Interviewer: The target is small ribosomal subunit protein uS8 from Dictyoglomus thermophilum.

Target sequence: MTVTDPIADMLVRIKNASMRRHPTVDVPYSKMKEKILEILLREGYIARYEVIGEIPQKYIRVYLKYKGKTPVIQDVKRVSKPGRRYYVNKEEIPRVLGGLGIAILSTSKGIMTDKEARLLGVGGELICMVW

Starting minibinder: DEDDDAEFVRGKVEIFKENREQFLRWLESVLEFQKDERKRRIVRELIELVRRGDYKKFAKVAGSKEGLRAMREIYRELRAQ

A model of the two together, with the target as the first chain:
Amino acid sequence: MTVTDPIADMLVRIKNASMRRHPTVDVPYSKMKEKILEILLREGYIARYEVIGEIPQKYIRVYLKYKGKTPVIQDVKRVSKPGRRYYVNKEEIPRVLGGLGIAILSTSKGIMTDKEARLLGVGGELICMVW
Amino acid sequence: DEDDDAEFVRGKVEIFKENREQFLRWLESVLEFQKDERKRRIVRELIELVRRGDYKKFAKVAGSKEGLRAMREIYRELRAQ
């Protein structure tokens, strides 16, 4: 079955696995997924990730992060979707929970957080929010 | 800053209204690791307000100086490890 929104699929798998306190979750590979996961890693939302296998069975294993039984990722929100893209200029970049969460944007200067996009003075496509 | 505080409270109230059961379970799990009695007292009060559906009082407690500080510290603790 063809997944119509692969980014939403990854985010939902991460959310569901976190809620069930699974140590890992696997998602099919894409470069965009890897770039998003790299942000989640450096922002402290996941413990690590690893790329496993070769095409056509290439996947990413995401190691989820907890404090006790509390998942570090509380929730995720897919914002821009294949059927309905959502763009913001630099003045419209949202704050997530007053800065305690993050937004991830695809900009002309790369995929980055809301804070980074503000510092660089660029807008872009608002991909998702994590908190 | 005050705009960040207002957005935080608005965001938490939205979560309360839209994902109440999931939010309640998350708050309850925070009590399992949190050892600071000041932060525990705030979280217990928020849990009770979520259970009762009292989103107005929830917003007042979460938006208080003490509530904002407690929640900000909790979010930082989660990401620091």

Every structure and binding outcome here is a computer prediction, with nothing measured.

Is binding preserved, improved or reduced by the binder edits N19H+Y75Q?

Designer: Greatly reduced, the model predicts. Originally, the binder's Y75 hydrogen-bonds to target Q74 and rests against L97 and L100, while its loop residue N19 only grazes target D75. The edited binder finds no reliable placement. Losing the aromatic ring is the likelier cause, though the edits aren't separated. The start remains the baseline.

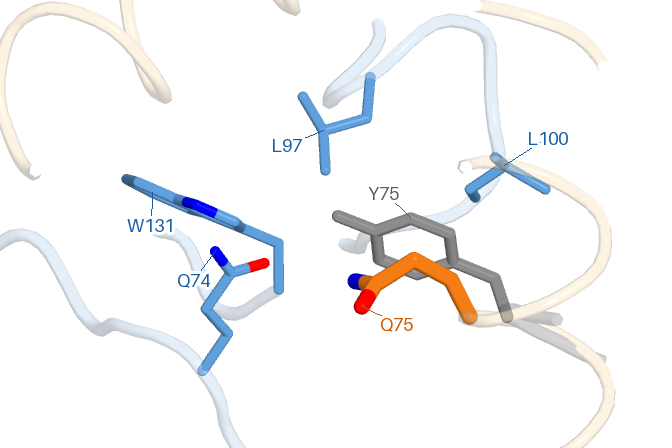
Y75Q near target Q74, L97, L100 and W131, with the old side chain gray, the new one orange and target residues blue. Here and below, any dashes link polar atoms that lie close in one sampled model; only those that persist from model to model count as bonds in the text.

Interviewer: What is the expected outcome of N19D+F58L?

Designer: Likely weaker binding than the baseline. The binder's position 19 gives up its faint touch on target D75, and position 58, in helix 4, has no lasting target contact either way. Binder D4 also slips off target G98. Repulsion between the aspartates or altered internal packing might contribute, but the contacts don't settle it.

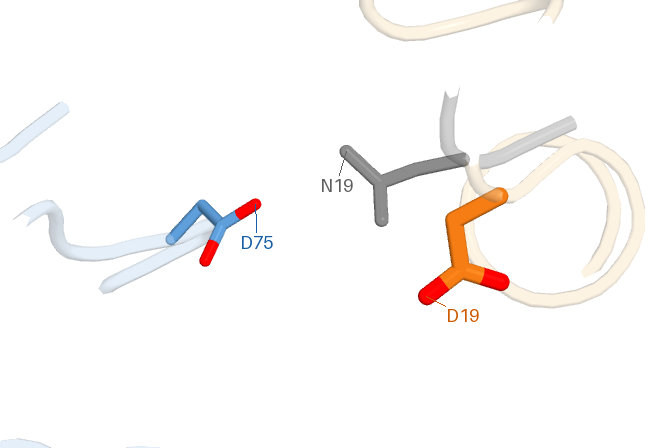
N19D beside target D75.

Interviewer: Does I15M+F33W reduce affinity?

Designer: No, it raises predicted affinity, and this becomes the baseline. In binder helix 1, I15 touches only target W131, whereas the longer, flexible methionine also reaches Q74 and L97. In helix 2, tryptophan keeps phenylalanine's packing against target K67 and T70 and adds hydrogen bonds to T70 and the K67 backbone. Its ring NH offers a donor that phenylalanine lacks. Binder K12 loses its packing on L97. Either edit could account for the gain.

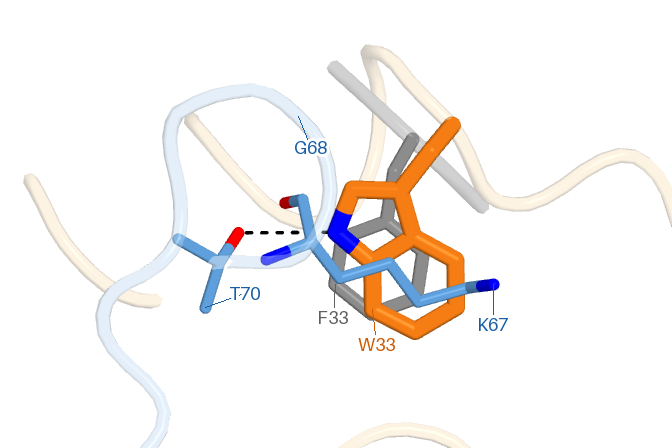
F33W with target K67, G68 and T70.

Interviewer: Does D4H+W26S tighten or loosen the modelled complex?

Designer: It loosens it. The binder's W26, in helix 2, lies across target T70, P71 and Q74 and hydrogen-bonds to the P71 backbone; little serine hardly reaches them. In helix 1, histidine trades D4's salt bridge with target R95 for a backbone hydrogen bond. The binder shifts, and its E7 and M15 lose packing on target L97, suggesting that the tryptophan helps seat the whole interface.

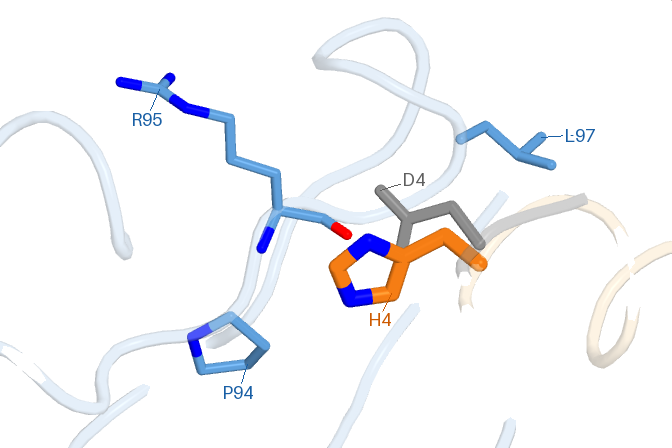
D4H near target P94, R95 and L97, with the old binder laid onto the new pose.

Interviewer: Is D4S+S29V a favourable change?

Designer: No, it is predicted to be strongly unfavourable. The binder's S29, in helix 2, hydrogen-bonds to target T70 through both side chain and backbone. Valine still fits against K69 and T70 but has no hydroxyl, and those bonds vanish, as does binder W26's hold on target P71. S4 also loses the R95 salt bridge. A new one between binder E32 and target K69 apparently cannot compensate.

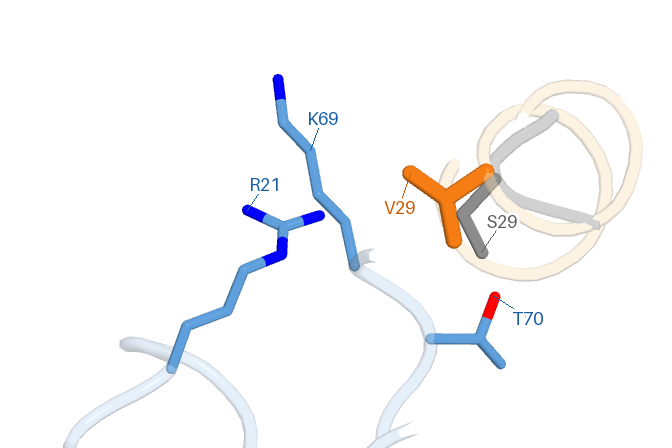
S29V with target R21, K69 and T70.

Interviewer: Could D4L+E7D give a tighter hold?

Designer: No, the predicted hold stays similar, so the baseline stands. Leucine at binder position 4 lies against target R95 and G98 without the salt bridge. The shorter D7 loses packing on target L97 but keeps the hydrogen bonds to the L97 and G98 backbone. That salt bridge seems dispensable here.

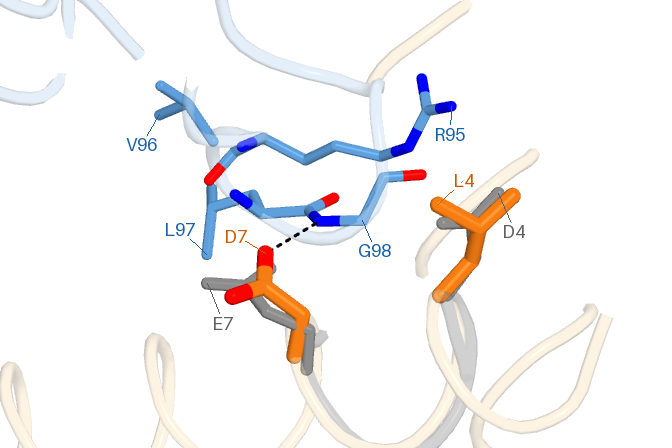
E7D and D4L with target R95, V96, L97 and G98.

Interviewer: How does binding fare with E32Y+W33Q?

Designer: It drops sharply in the prediction. Glutamine at binder position 33 touches target K67 and G68 but loses tryptophan's hydrogen bonds and its packing on T70. Y32 loses glutamate's slight contact with target K69, and binder W26 comes off P71. A polar group without the broad ring probably cannot brace this target loop.

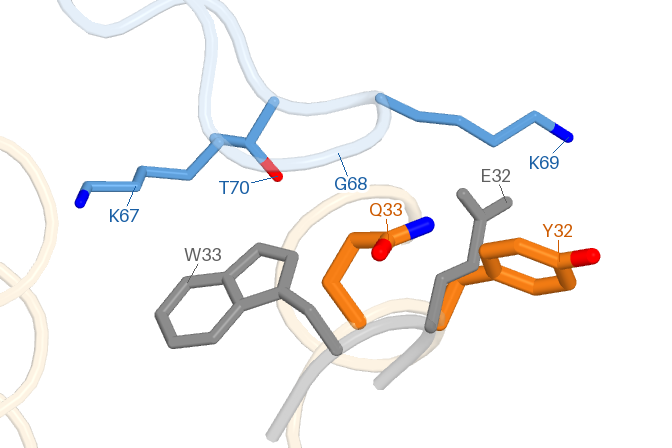
W33Q and E32Y with target K67, G68, K69 and T70.

Interviewer: What should we expect from K12L+E77R?

Designer: Likely better binding, making this the new baseline. The edited residues' contacts don't explain it. Binder L12, like the lysine before it, only brushes target L97, and R77 in helix 5 brings a positive charge near target K67, which would normally repel. The benefit may be indirect: binder Y75 gains packing on target Q74 and binder L78 on target V72, although E7 loses it on L97.

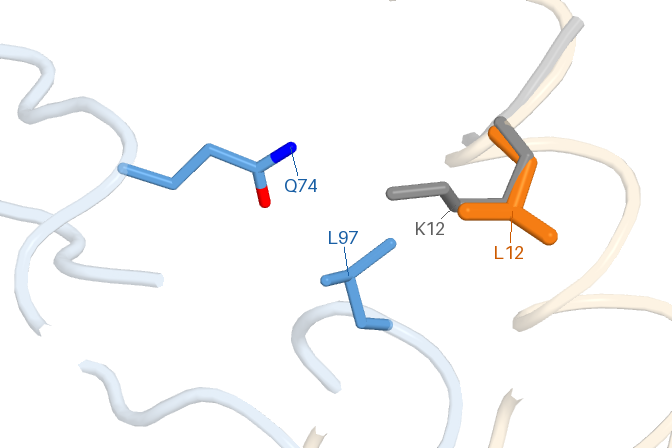
K12L near target Q74 and L97.

Interviewer: Does E18K+Q22N lower affinity?

Designer: No, computed affinity is about unchanged, and we keep the baseline. The binder's K18, in helix 1, gains a salt bridge to target D75 but sits near the positive target K15, so the effects may cancel. In helix 2, the shorter N22 stays against target M19 but loses glutamine's hydrogen bond to the Q74 backbone.

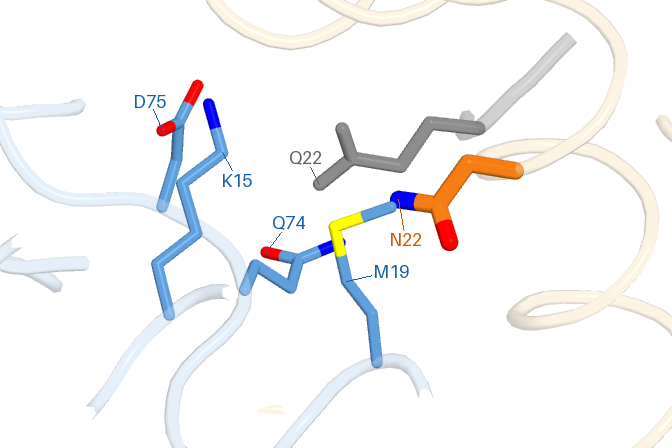
Q22N with target K15, M19, Q74 and D75.

Interviewer: Is the modelled complex tighter or looser with Y75D+R76E?

Designer: Far looser, with no dependable pose. The binder's R76 only skims target L100, but its Y75 covers L97 and L100 and hydrogen-bonds to Q74. Replacing that ring with a short, charged group beside two leucines is probably costly, and the second acid may add to the damage.

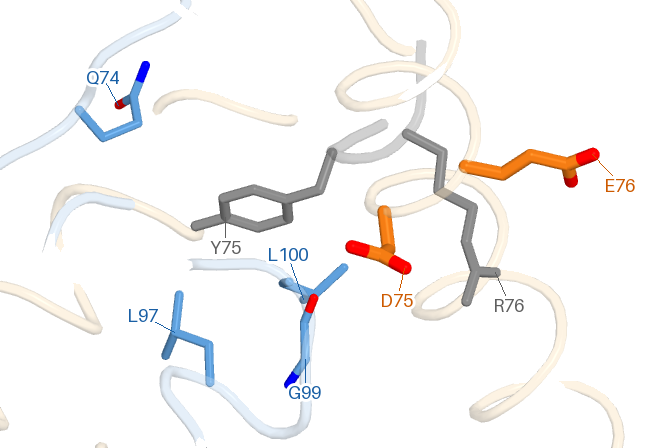
Y75D and R76E with target Q74, L97, G99 and L100.

Interviewer: Would W26S+W33Y favour binding?

Designer: No, the model strongly disfavours it. Binder S26 abandons target T70 and P71 and scarcely meets Q74. Y33 engages the loop differently, bonding to the target's K69 backbone instead of K67 and T70. Binder S29 and Y75 also lose hydrogen bonds, to T70 and Q74 respectively. The fall exceeds that of D4H+W26S, hinting that tyrosine is an imperfect substitute, though the backgrounds differ.

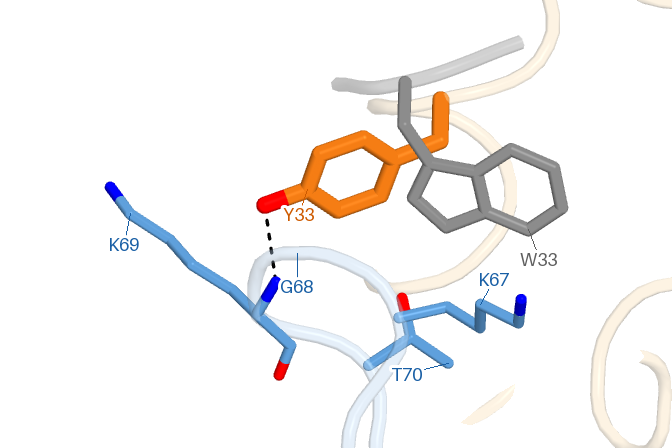
W33Y with target K67, G68, K69 and T70.

Interviewer: Might D4M+Q22M strengthen the hold?

Designer: No, it is predicted to stay similar, and neither edit is kept. Binder M4 rests on target R95, while binder E7 takes over the salt bridge. M22 keeps the contact with target M19 without bonding to Q74, again suggesting that this hydrogen bond is optional.

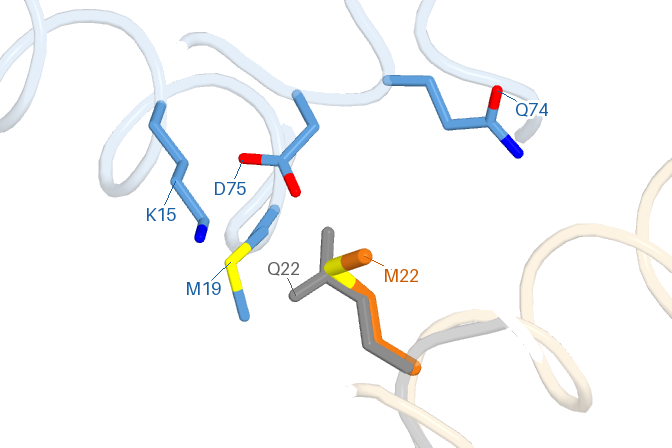
Q22M with target K15, M19, Q74 and D75.

Interviewer: Does F23Y+L78V preserve, improve or reduce binding?

Designer: It preserves predicted binding, leaving the baseline in place. Either ring at binder position 23 only grazes target Q74. In helix 5, the smaller V78 loses target K67 but still meets T70 and V72, which may be enough. Elsewhere, binder Q81 gains target Y66, while packing on K69, L97 and L100 thins.

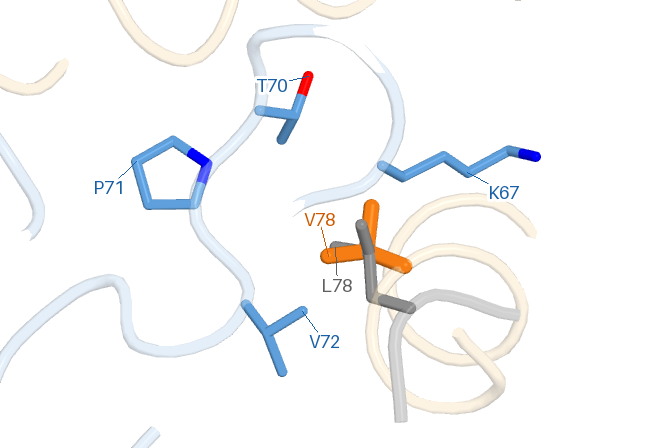
L78V with target K67, T70, P71 and V72.

Interviewer: What is the forecast for W26S+R77D?

Designer: Likely impaired binding. Binder D77 removes the like-charge pairing with target K67 but hardly touches it. S26 hydrogen-bonds to target Q74, yet tryptophan's broad packing is gone, and binder M15 and S29 lose contacts too. With three different partner edits, W26S fares worse each time, which points to the missing ring.

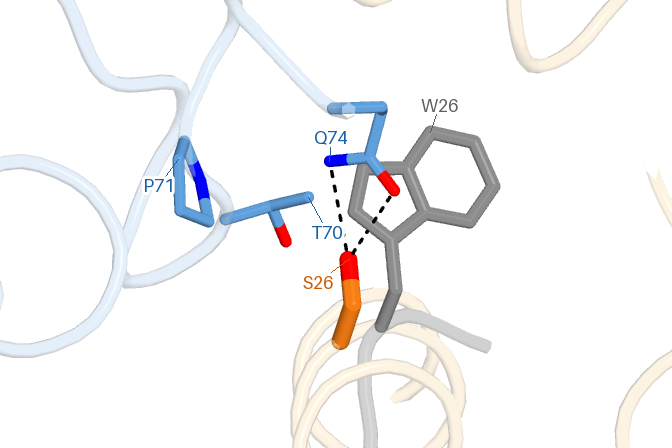
W26S with target T70, P71 and Q74.

Interviewer: Does E7L+R72K cost any affinity?

Designer: No, predicted affinity rises, and both edits join the baseline. Binder E7 rests on target G98, whereas leucine only lightly touches R95, L97 and G98. In binder helix 5, K72 lies against target L100 just as arginine does. These contacts offer no clear explanation; leucine may simply suit the helix or this partly nonpolar neighbourhood better.

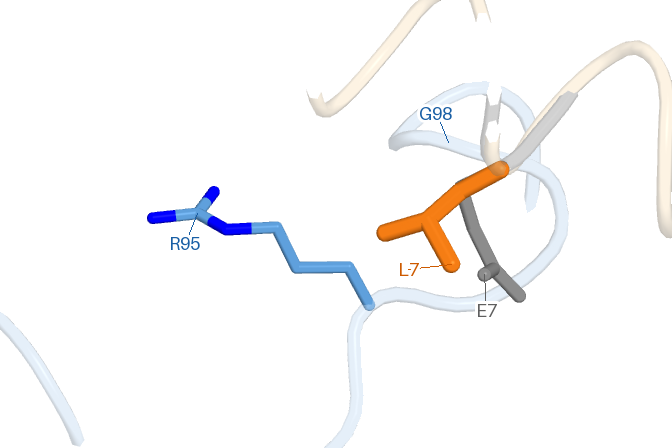
E7L near target R95 and G98.

Interviewer: In the model, does D4N+Y75L tighten or loosen things?

Designer: It loosens the complex greatly. Binder L75 loses tyrosine's hydrogen bond and packing with target Q74 and hardly reaches L97 and L100, so hydrophobicity alone seems insufficient. Binder W26 also loses packing on target P71. N4 turns the R95 salt bridge into a neutral hydrogen bond and may share the blame.

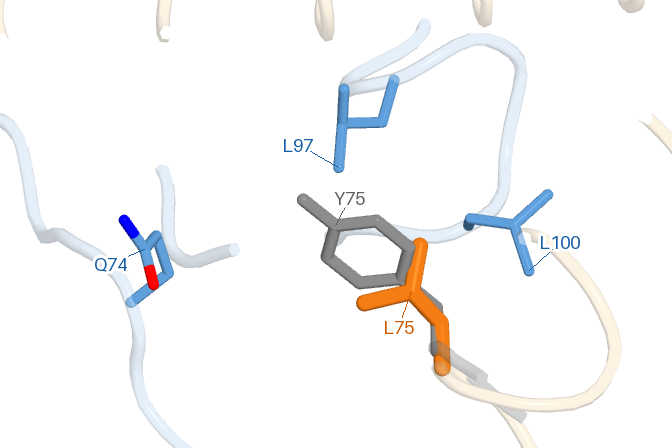
Y75L with target Q74, L97 and L100.

Interviewer: Is D1S+Q22N favourable?

Designer: It is predicted to be neutral, so the baseline stays. The binder's first residue makes no lasting target contact in either form. N22 again keeps target M19 and gives up the Q74 backbone bond at no evident cost.

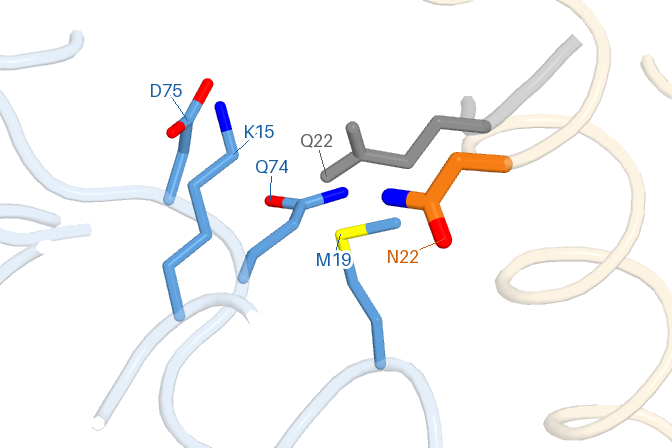
Q22N with target K15, M19, Q74 and D75.

Interviewer: Could E2A+A6R improve the grip?

Designer: No, the modelled grip is similar, and neither edit is adopted. Both positions lie in binder helix 1 without steady target contact before or after, which probably explains why their charges matter little.

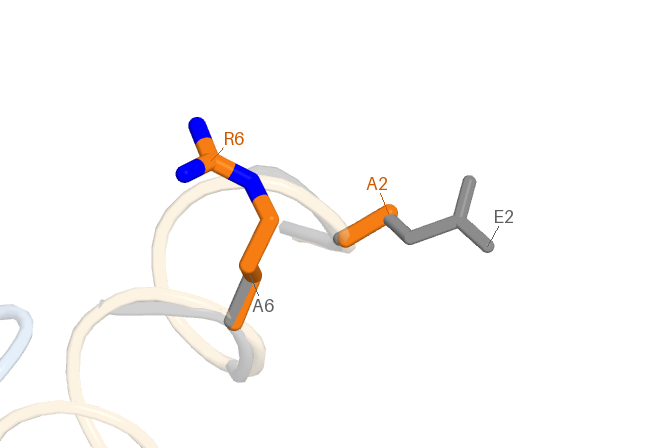
E2A and A6R, with no target residue close enough to be drawn.

Interviewer: Is binding maintained, improved or reduced by D4N+L7F?

Designer: Heavily reduced, by prediction. Binder N4 again swaps the salt bridge with target R95 for a hydrogen bond, while the bulkier F7 leans on R95 and loses leucine's light touch on L97 and G98. These modest changes don't explain so large a drop. Both designs containing D4N fare badly, but neither isolates it.

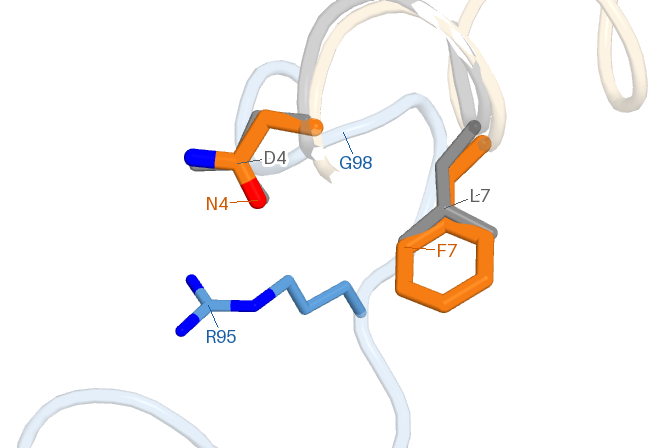
D4N and L7F with target R95 and G98.

Interviewer: Which design is best overall?

Designer: The one carrying I15M+F33W, K12L+E77R and E7L+R72K. It is predicted to bind far better than the start, with a confidently modelled interface.

Final sequence: DEDDDALFVRGLVEMFKENREQFLRWLESVLEWQKDERKRRIVRELIELVRRGDYKKFAKVAGSKEGLRAMKEIYRRLRAQ

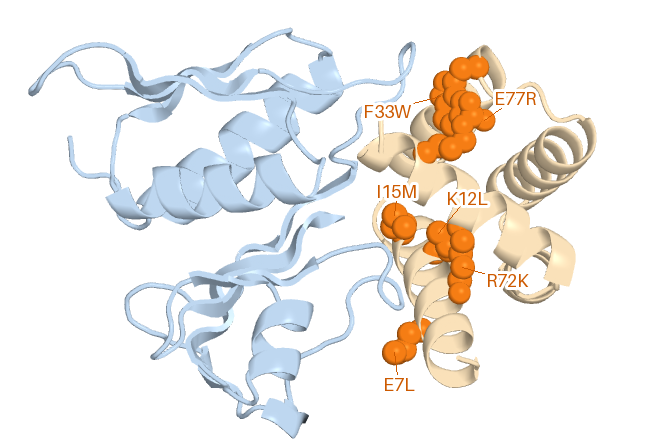
The whole final complex, with the target pale blue, the binder pale orange and side chains that differ from the start as orange spheres.

Interviewer: What does this target want from a binder?

Designer: The predictions favour large aromatic side chains that both pack and hydrogen-bond. Along the target loop from K67 to V72, that means binder W26 and W33, with the small hydroxyl-bearing S29 bonding to T70 and leucine or valine at 78. At target Q74, L97 and L100, they favour binder Y75, supported by the nonpolar F8 and M15, the latter also reaching W131. Binder R79 ties into target E43 and Y45, though it is never varied.

Binder position 22 tolerates glutamine, asparagine or methionine, and positions 1, 2 and 6 appear permissive. Position 4 accepts aspartate, leucine or methionine, while designs with histidine, serine or asparagine there fare worse.

The predictions argue against shrinking W26, replacing W33 or Y75, removing the S29 hydroxyl or putting phenylalanine at 7, and give little reason to chase peripheral salt bridges. Since every edit comes paired with another, these single-position preferences remain inferences.